The starting design is a minibinder of 84 residues, modelled against a spermidine acetyltransferase from Pseudomonadota. It lays its second strand along a strand of the target and rests its first helix on the neighbouring surface. Every gain, loss or lack of change described here, like every structure, is a computational estimate rather than a measurement.

Target sequence: MSTRLSYIKVGQFNLDQVMALSVRDSEKHLIASNAEWLADAAHEPDALSFAIHAGPQAVGLISVIDPRVIEDAEEDFQPQHLYVWRLMIDQAHRGYGYGAAAIAFAAELARIMGLKGVSLTTMDRAAGNALPFYNSLGFQPTGRRLNGEVELLRDGVIAGDKTHA

Starting binder sequence: MEEYFILVFRLSETNLVIKFPFPPDKIRDLREFKRDILFIMRMFQDSGRKGIEFFFEKPSEFKELAKDYKESFKELREFIELLE

Folding the sequences together gives this model.
């Protein structure tokens, strides 16, 4: 039973819903709360944050950074890959494929922007980490570690204009 | 039920949909909203421009709200046309 997802810019309209979302208690050592993260995001003008909605229900948060406008981007980013800065799915809404759909959204956004794909960092040693999830989506390690996290990337399949459709 | 204008960007060849809620109390000063639109449009500046649609979502309350903010909608439409 698939629900069409909407990606709605975080703002006054949905802030309360986004702040109410939480990961499991067992995962809180991996990721800051949405409230803490949104406070950090307010100081990053080159980031876009979207509430992930299944119908009227907010189920997650995804935020991306466009590396093309970052000075010395190669220090902390892959310059040709859209950076997924945050992805969380609310604990009550896990198991419906929303995380994979959100990554597909980011990959399509990267394609429209003319970027090669998506990159991110994630913890690979703490219990309950998301590395198996990203591996299942075809992410590969870049060989770098940034702030103790492994850097991953995935090139998007460029399918849209191969035939001049 | 909340009364927001919702700006929708849609890539018609896919089902990629991005929505920007626009609260009515900010409609008389569109500077923040234009900044957000400009930021999004610049993210797509190197893409092929085919299939990108821009429109306001039409909820049941849209007709009433649109009448009250006619000048702001005109200004916004003109702004977006300048970016294309």

On that strand, binder Lys19 makes backbone hydrogen bonds with target Tyr7 and Lys9, while binder Leu16 and Ile18 lie against target Phe105. From the helix, binder Phe39, Ile40, Met43 and Phe44 cover a nonpolar patch that includes target Leu48, Leu109, Ile112 and Met113. Binder Asp36 and Asp46 form salt bridges with target Lys9 and Arg68, respectively. All swaps are in the binder, and each mutant is made from and compared with the template, meaning the best design so far.

Q: Binder Lys19 pairs with the target strand and leans on target Ile8, and binder Asp36 forms a salt bridge with target Lys9. What follows from Lys19Trp with Asp36Ser?

A: The pair is expected to reduce affinity. The mutant has no reliable placement on the target, so no new contacts can be described. Tryptophan may crowd the paired strands, and serine gives up the attraction to target Lys9, but either swap could be responsible.

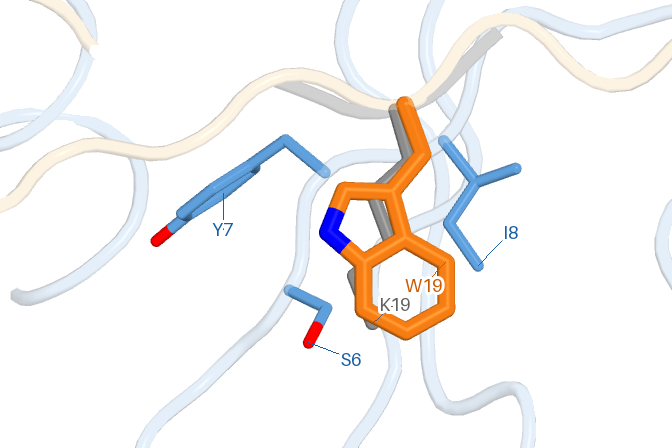
Lys19Trp beside target Ser6, Tyr7 and Ile8, with the old side chain in gray, the new one in orange and the target's residues in blue. Throughout, dashed lines are the polar contacts of just the one model drawn; the text follows the consensus of the predictions, so the two can differ.

Q: Binder Val17 only grazes target Arg4 and Tyr7, close to where binder Lys19 joins the strands. How does Val17Phe with Lys19Glu fare?

A: This mutant is predicted to be damaging, and how it would dock is uncertain. Alternate residues of a strand point the same way, so a larger ring and a reversed charge arrive on one face. One or both may disturb the pairing.

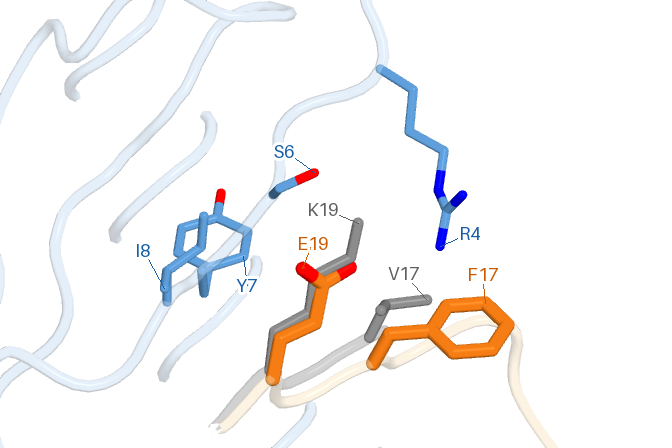
Val17Phe and Lys19Glu with target Arg4, Ser6, Tyr7 and Ile8.

Q: The ring of binder Phe20 rests against target Lys9. What does Phe20Lys do?

A: It is expected to reduce affinity, with no convincing bound arrangement. This swap stands alone, so the loss belongs to position 20. A flat ring can lie along the hydrocarbon part of a lysine, whereas another lysine probably packs less well and brings like charges together.

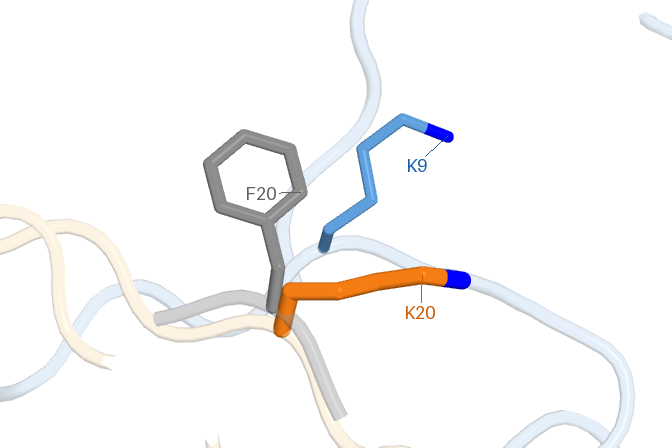
Phe20Lys next to target Lys9.

Q: Binder Pro21 touches target Ile8 and Phe13, and binder Phe39 touches target Asp46 and Leu48. What comes of Pro21Phe with Phe39Asn?

A: The prediction is that they are damaging, and the complex cannot be modelled with confidence. Asparagine would cover target Leu48 poorly, and phenylalanine may be too large for the proline's place. Their effects cannot be separated.

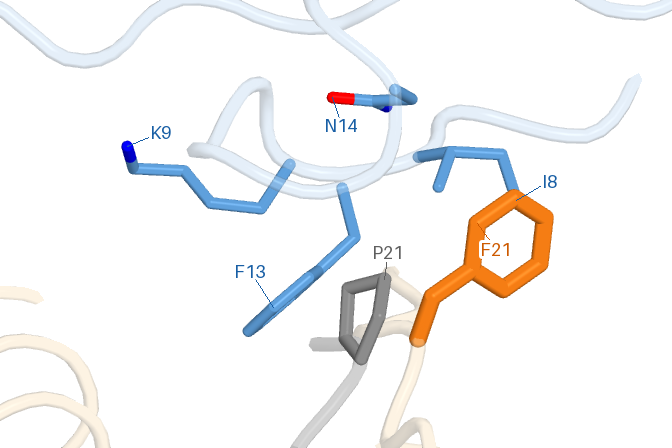
Pro21Phe among target Ile8, Lys9, Phe13 and Asn14.

Q: Binder Ile18 sits against target Phe50 and Phe105, beside the backbone bonds of binder Lys19. What happens with Ile18Leu and Lys19Gly?

A: Reduced affinity is expected, and the binder finds no dependable position. Leucine keeps the nonpolar character of isoleucine, so glycine is the likelier culprit: it can make the same backbone bonds, but its flexibility tends to destabilize a strand. This mutant does not isolate that effect.

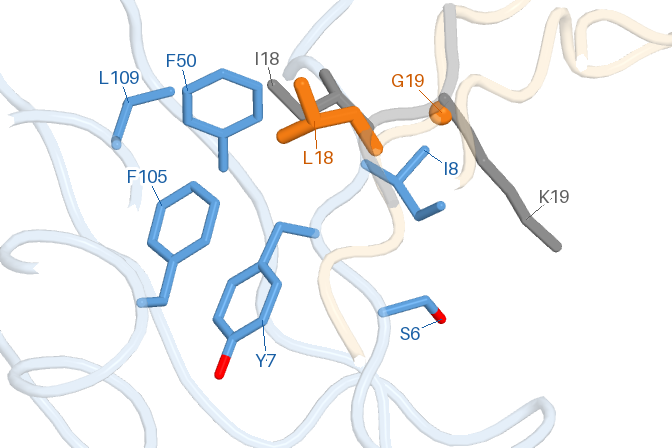
Ile18Leu and Lys19Gly with target Ser6, Tyr7, Ile8, Phe50, Phe105 and Leu109.

Q: On the binder's helix, Ile40 contacts target Leu48. What is the effect of Ile40Asn?

A: The swap is predicted to be tolerated, leaving the template as it is. Asn40 lies against target Lys9 instead, while binder Leu16 picks up target Tyr7 and binder Phe20 picks up target Phe50. These contacts may offset the loss, and position 40 apparently need not be nonpolar.

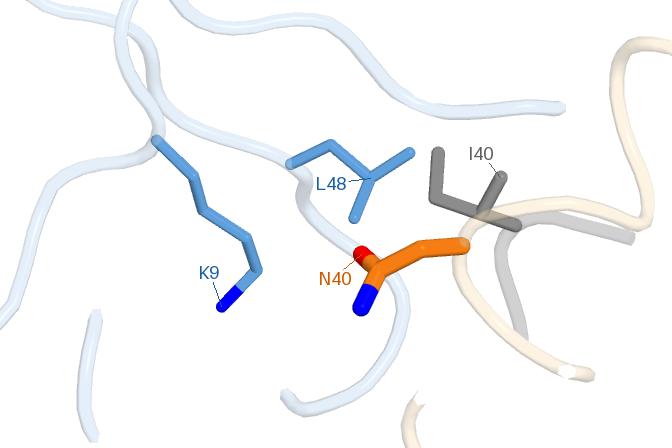
Ile40Asn with target Lys9 and Leu48.

Q: Binder Tyr4 lies on target Phe13, and binder Phe20 on target Lys9. How do Tyr4Ile and Phe20His compare with the template?

A: Little change in affinity is expected, and neither swap is kept. Both new residues retain their partners. Binder Thr14 also reaches target Ile112, binder Leu16 reaches target Leu109, and binder Lys19 hydrogen-bonds to target Ser6. Histidine is flat and usually uncharged, which may explain why it serves at position 20 where lysine does not.

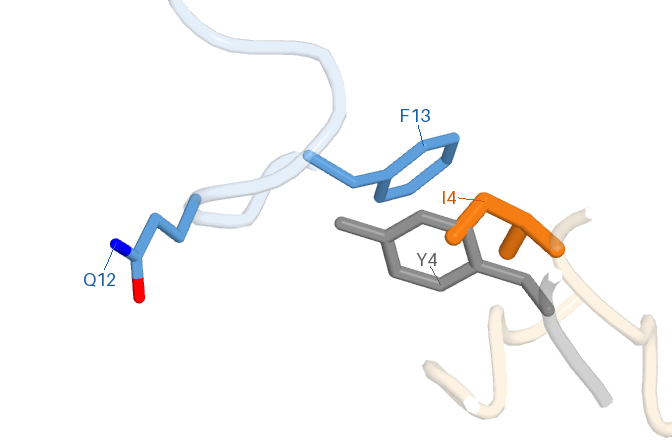
Tyr4Ile near target Gln12 and Phe13.

Q: Suppose Tyr4Ile, at the contact with target Phe13, is combined with Asp46Phe, at the binder's salt bridge to target Arg68. What results?

A: This combination is predicted to be tolerated, and the template stays. Ile4 now only brushes target Phe13, and Phe46 finds no lasting partner. Binder Leu16 again meets target Leu109, and binder Lys19 meets target Ser6. The salt bridge seems dispensable here, perhaps because exposed charges are already well served by water.

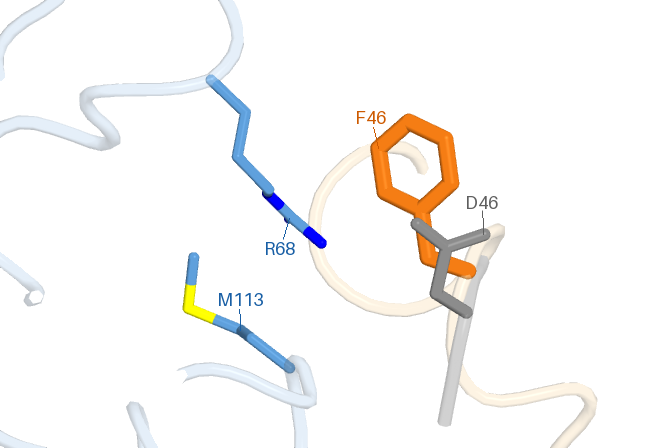
Asp46Phe with target Arg68 and Met113.

Q: Binder Leu16 presses against target Phe105 and Glu108, while binder Asp29, in a loop, has no consistent contact with the target. What do Leu16Ala and Asp29Gly bring?

A: They are expected to enhance affinity greatly, and this mutant becomes the template. The binder shifts, with Ala16 against target Tyr7 and Phe105 and Gly29 still off the interface. Binder Leu11 gains target Phe105 and Glu108, and binder Ser12 makes a backbone hydrogen bond with that glutamate. On the helix, binder Met43 leaves target Leu48, and binder Phe44 leaves target Leu109 and Ile112.

A plausible reading is that the smaller side chain lets the first strand and its loop settle against the target's helix. Glycine may also ease its own loop, so alanine cannot take sole credit.

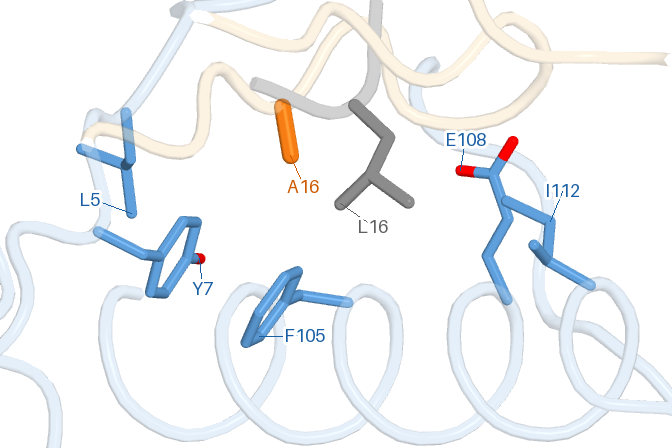
Leu16Ala among target Leu5, Tyr7, Phe105, Glu108 and Ile112.

Q: In this template, binder Lys19 still pairs with target Tyr7 and Lys9 and touches target Ile8, while binder Lys26 has no steady partner. What about Lys19Gln with Lys26Leu?

A: Affinity is expected to stay about level, so neither is adopted. Gln19 keeps the backbone bonds and the contact with target Ile8, and Leu26 makes no persistent contact. Position 19 therefore seems not to need a positive charge. The mutants with tryptophan, glutamate or glycine there carried other swaps on an earlier template, so they only suggest limits.

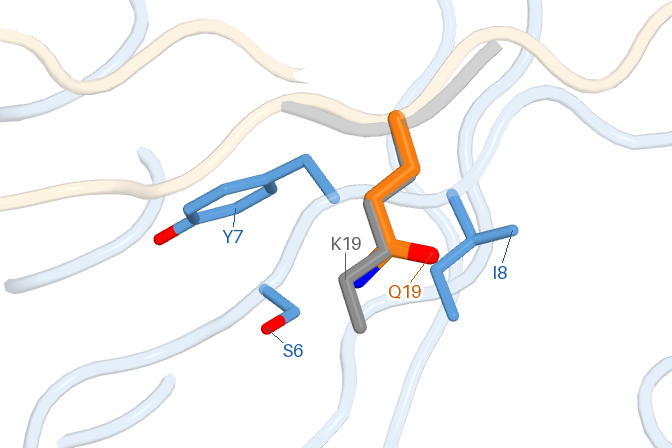
Lys19Gln beside target Ser6, Tyr7 and Ile8.

Q: Binder Leu11 now nestles among target Phe105, Glu108 and Ile112, and binder Asp36 both touches target Lys9 and pairs with its charge. How does Leu11Tyr with Asp36Ser do?

A: It is predicted to be damaging. Tyr11 keeps only target Ile112, Ser36 loses its hold on the target, and binder Ser12 and Glu13 lose their backbone hydrogen bonds with target Glu108. New contacts from binder Ile6, Arg28 and Met43 to target Phe13, Gln12 and Leu48, respectively, do not make up the difference. Tyrosine may be too bulky to let the loop sit close. However, both mutants containing Asp36Ser fare worse, so the missing salt bridge may matter too.

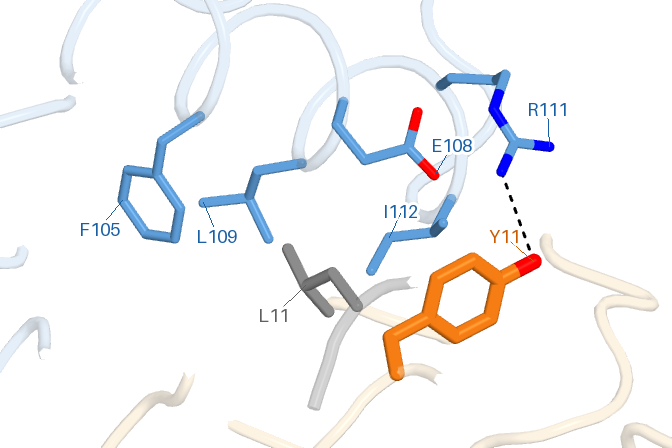
Leu11Tyr with target Phe105, Glu108, Leu109, Arg111 and Ile112.

Q: Binder Leu11 covers target Phe105, Glu108 and Ile112, and binder Ile18 covers target Phe50 and Phe105. What is the outcome of Leu11Gln with Ile18Val?

A: A large reduction in affinity is expected, and no trustworthy complex emerges. One swap makes a nonpolar contact polar and the other shortens a side chain. Together they probably leave the area around target Phe105 poorly filled, though the share of each is unknown.

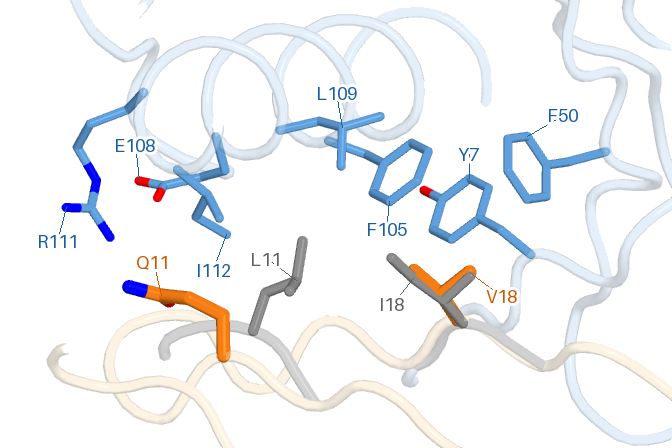
Leu11Gln and Ile18Val with target Tyr7, Phe50, Phe105, Glu108, Leu109, Arg111 and Ile112.

Q: Binder Ser12 makes a backbone hydrogen bond with target Glu108, and binder Ile18 meets target Phe50 and Phe105. Where do Ser12Lys and Ile18Leu lead?

A: The pair is predicted to be advantageous, and both swaps enter the template. Lys12 preserves the backbone bond, while Leu18 keeps both phenylalanines and adds target Tyr7. Leucine branches farther from the backbone and may fit these rings better. Lysine may also suit the nearby glutamate, although no salt bridge appears, and either swap could supply the gain. The result adds to the suspicion that glycine caused the earlier loss with Ile18Leu.

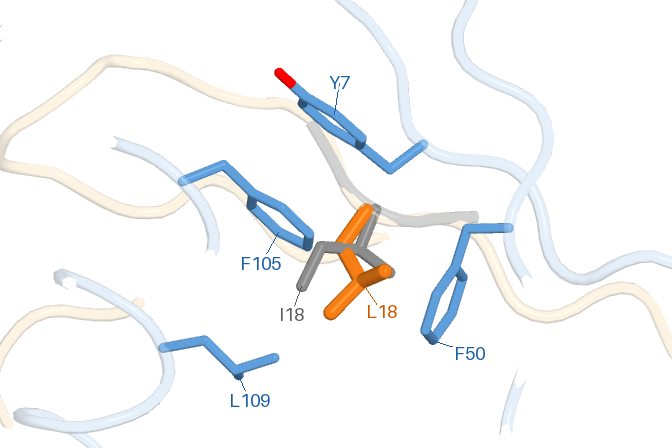
Ile18Leu among target Tyr7, Phe50, Phe105 and Leu109.

Q: Binder Tyr4, on the first strand, still rests on target Phe13. What does Tyr4Asp do by itself?

A: It is predicted to be severely damaging. Asp4 scarcely reaches target Phe13. That alone seems insufficient, since a mutant with an equally faint contact from Ile4 holds level. More likely, a short charged side chain is unwelcome in this nonpolar setting, or aspartate, a poor strand former, unsettles the binder's fold.

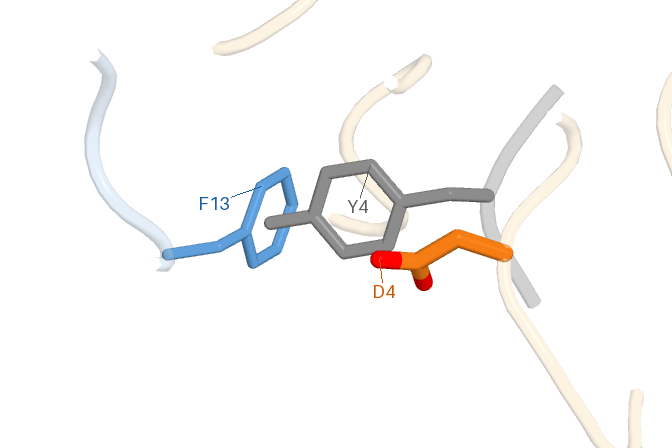
Tyr4Asp beside target Phe13.

Q: Binder Pro21 lies against target Ile8 and Phe13. How is Pro21Glu received?

A: No real change in affinity is expected, and proline stays. Glu21 makes only glancing contact with those residues, while binder Pro23 takes up contact with target Phe13 and perhaps compensates. Proline is thus not essential here, though this leaves open which swap harmed the mutant combining Pro21Phe and Phe39Asn.

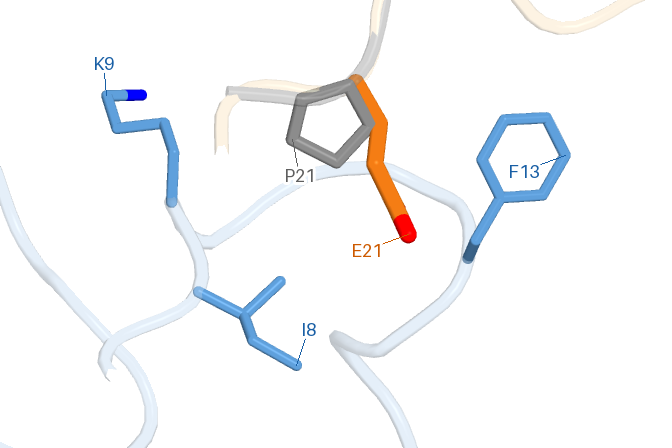
Pro21Glu with target Ile8, Lys9 and Phe13.

Q: Binder Pro24 sits in a loop with no lasting contact to the target. What follows from Pro24Lys?

A: The swap is expected to enhance affinity and is carried forward. Lys24 has no steady partner either, so the contacts do not explain the gain. A change in loop flexibility or overall charge is possible.

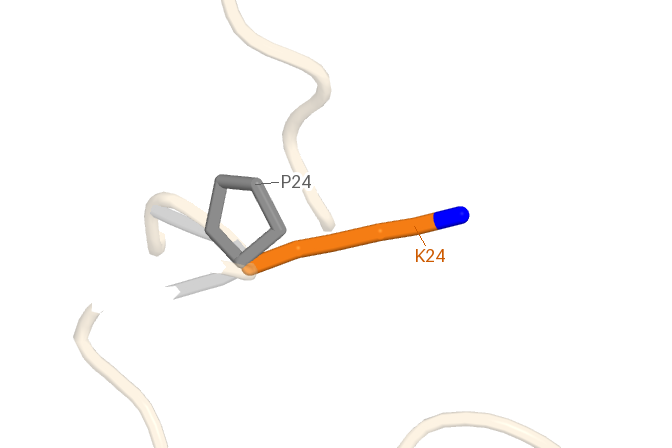
Pro24Lys, with no target residue close enough to be drawn.

That mutant is the best design overall. It carries Ser12Lys, Leu16Ala, Ile18Leu, Pro24Lys and Asp29Gly, has a confidently modelled interface, and is predicted to bind far better than the start.

Final binder sequence: MEEYFILVFRLKETNAVLKFPFPKDKIRGLREFKRDILFIMRMFQDSGRKGIEFFFEKPSEFKELAKDYKESFKELREFIELLE

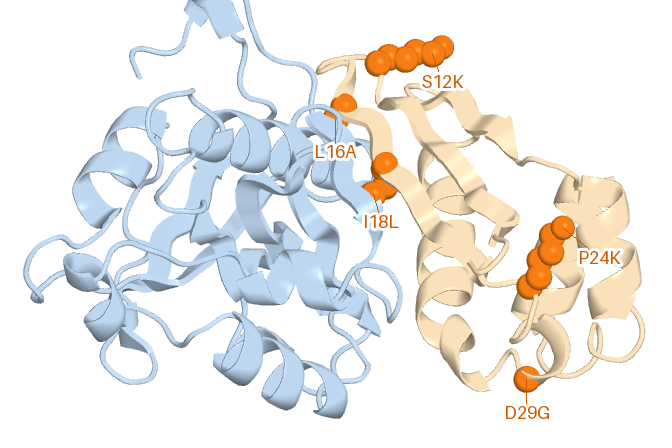
The whole final complex, with the target in pale blue, the binder in pale orange and the side chains that differ from the start as orange spheres.

For this target, the predictions favor a binder strand whose backbone, at positions 17 and 19, pairs with target Leu5, Tyr7 and Lys9, with lysine or glutamine at 19. They favor close nonpolar packing around target Phe105: leucine at binder positions 11 and 18 and a small residue at 16, with the binder loop from 12 to 14 hydrogen-bonded to target Glu108. Near target Lys9 they favor a ring at binder position 20 and, less certainly, aspartate at 36. Position 4 suits an aromatic or aliphatic side chain facing target Phe13. On the binder's helix, Phe39 and Met43 cover the patch around target Leu109, although neither is tested alone. Binder positions 21, 40 and 46 appear more forgiving, and lysine is preferred to proline at 24.

The clearest things to avoid are aspartate at binder position 4 and lysine at 20. On the weaker evidence of paired swaps, the predictions also disfavor tyrosine or glutamine at 11, phenylalanine at 17, valine at 18, serine at 36, and tryptophan, glutamate or glycine at 19.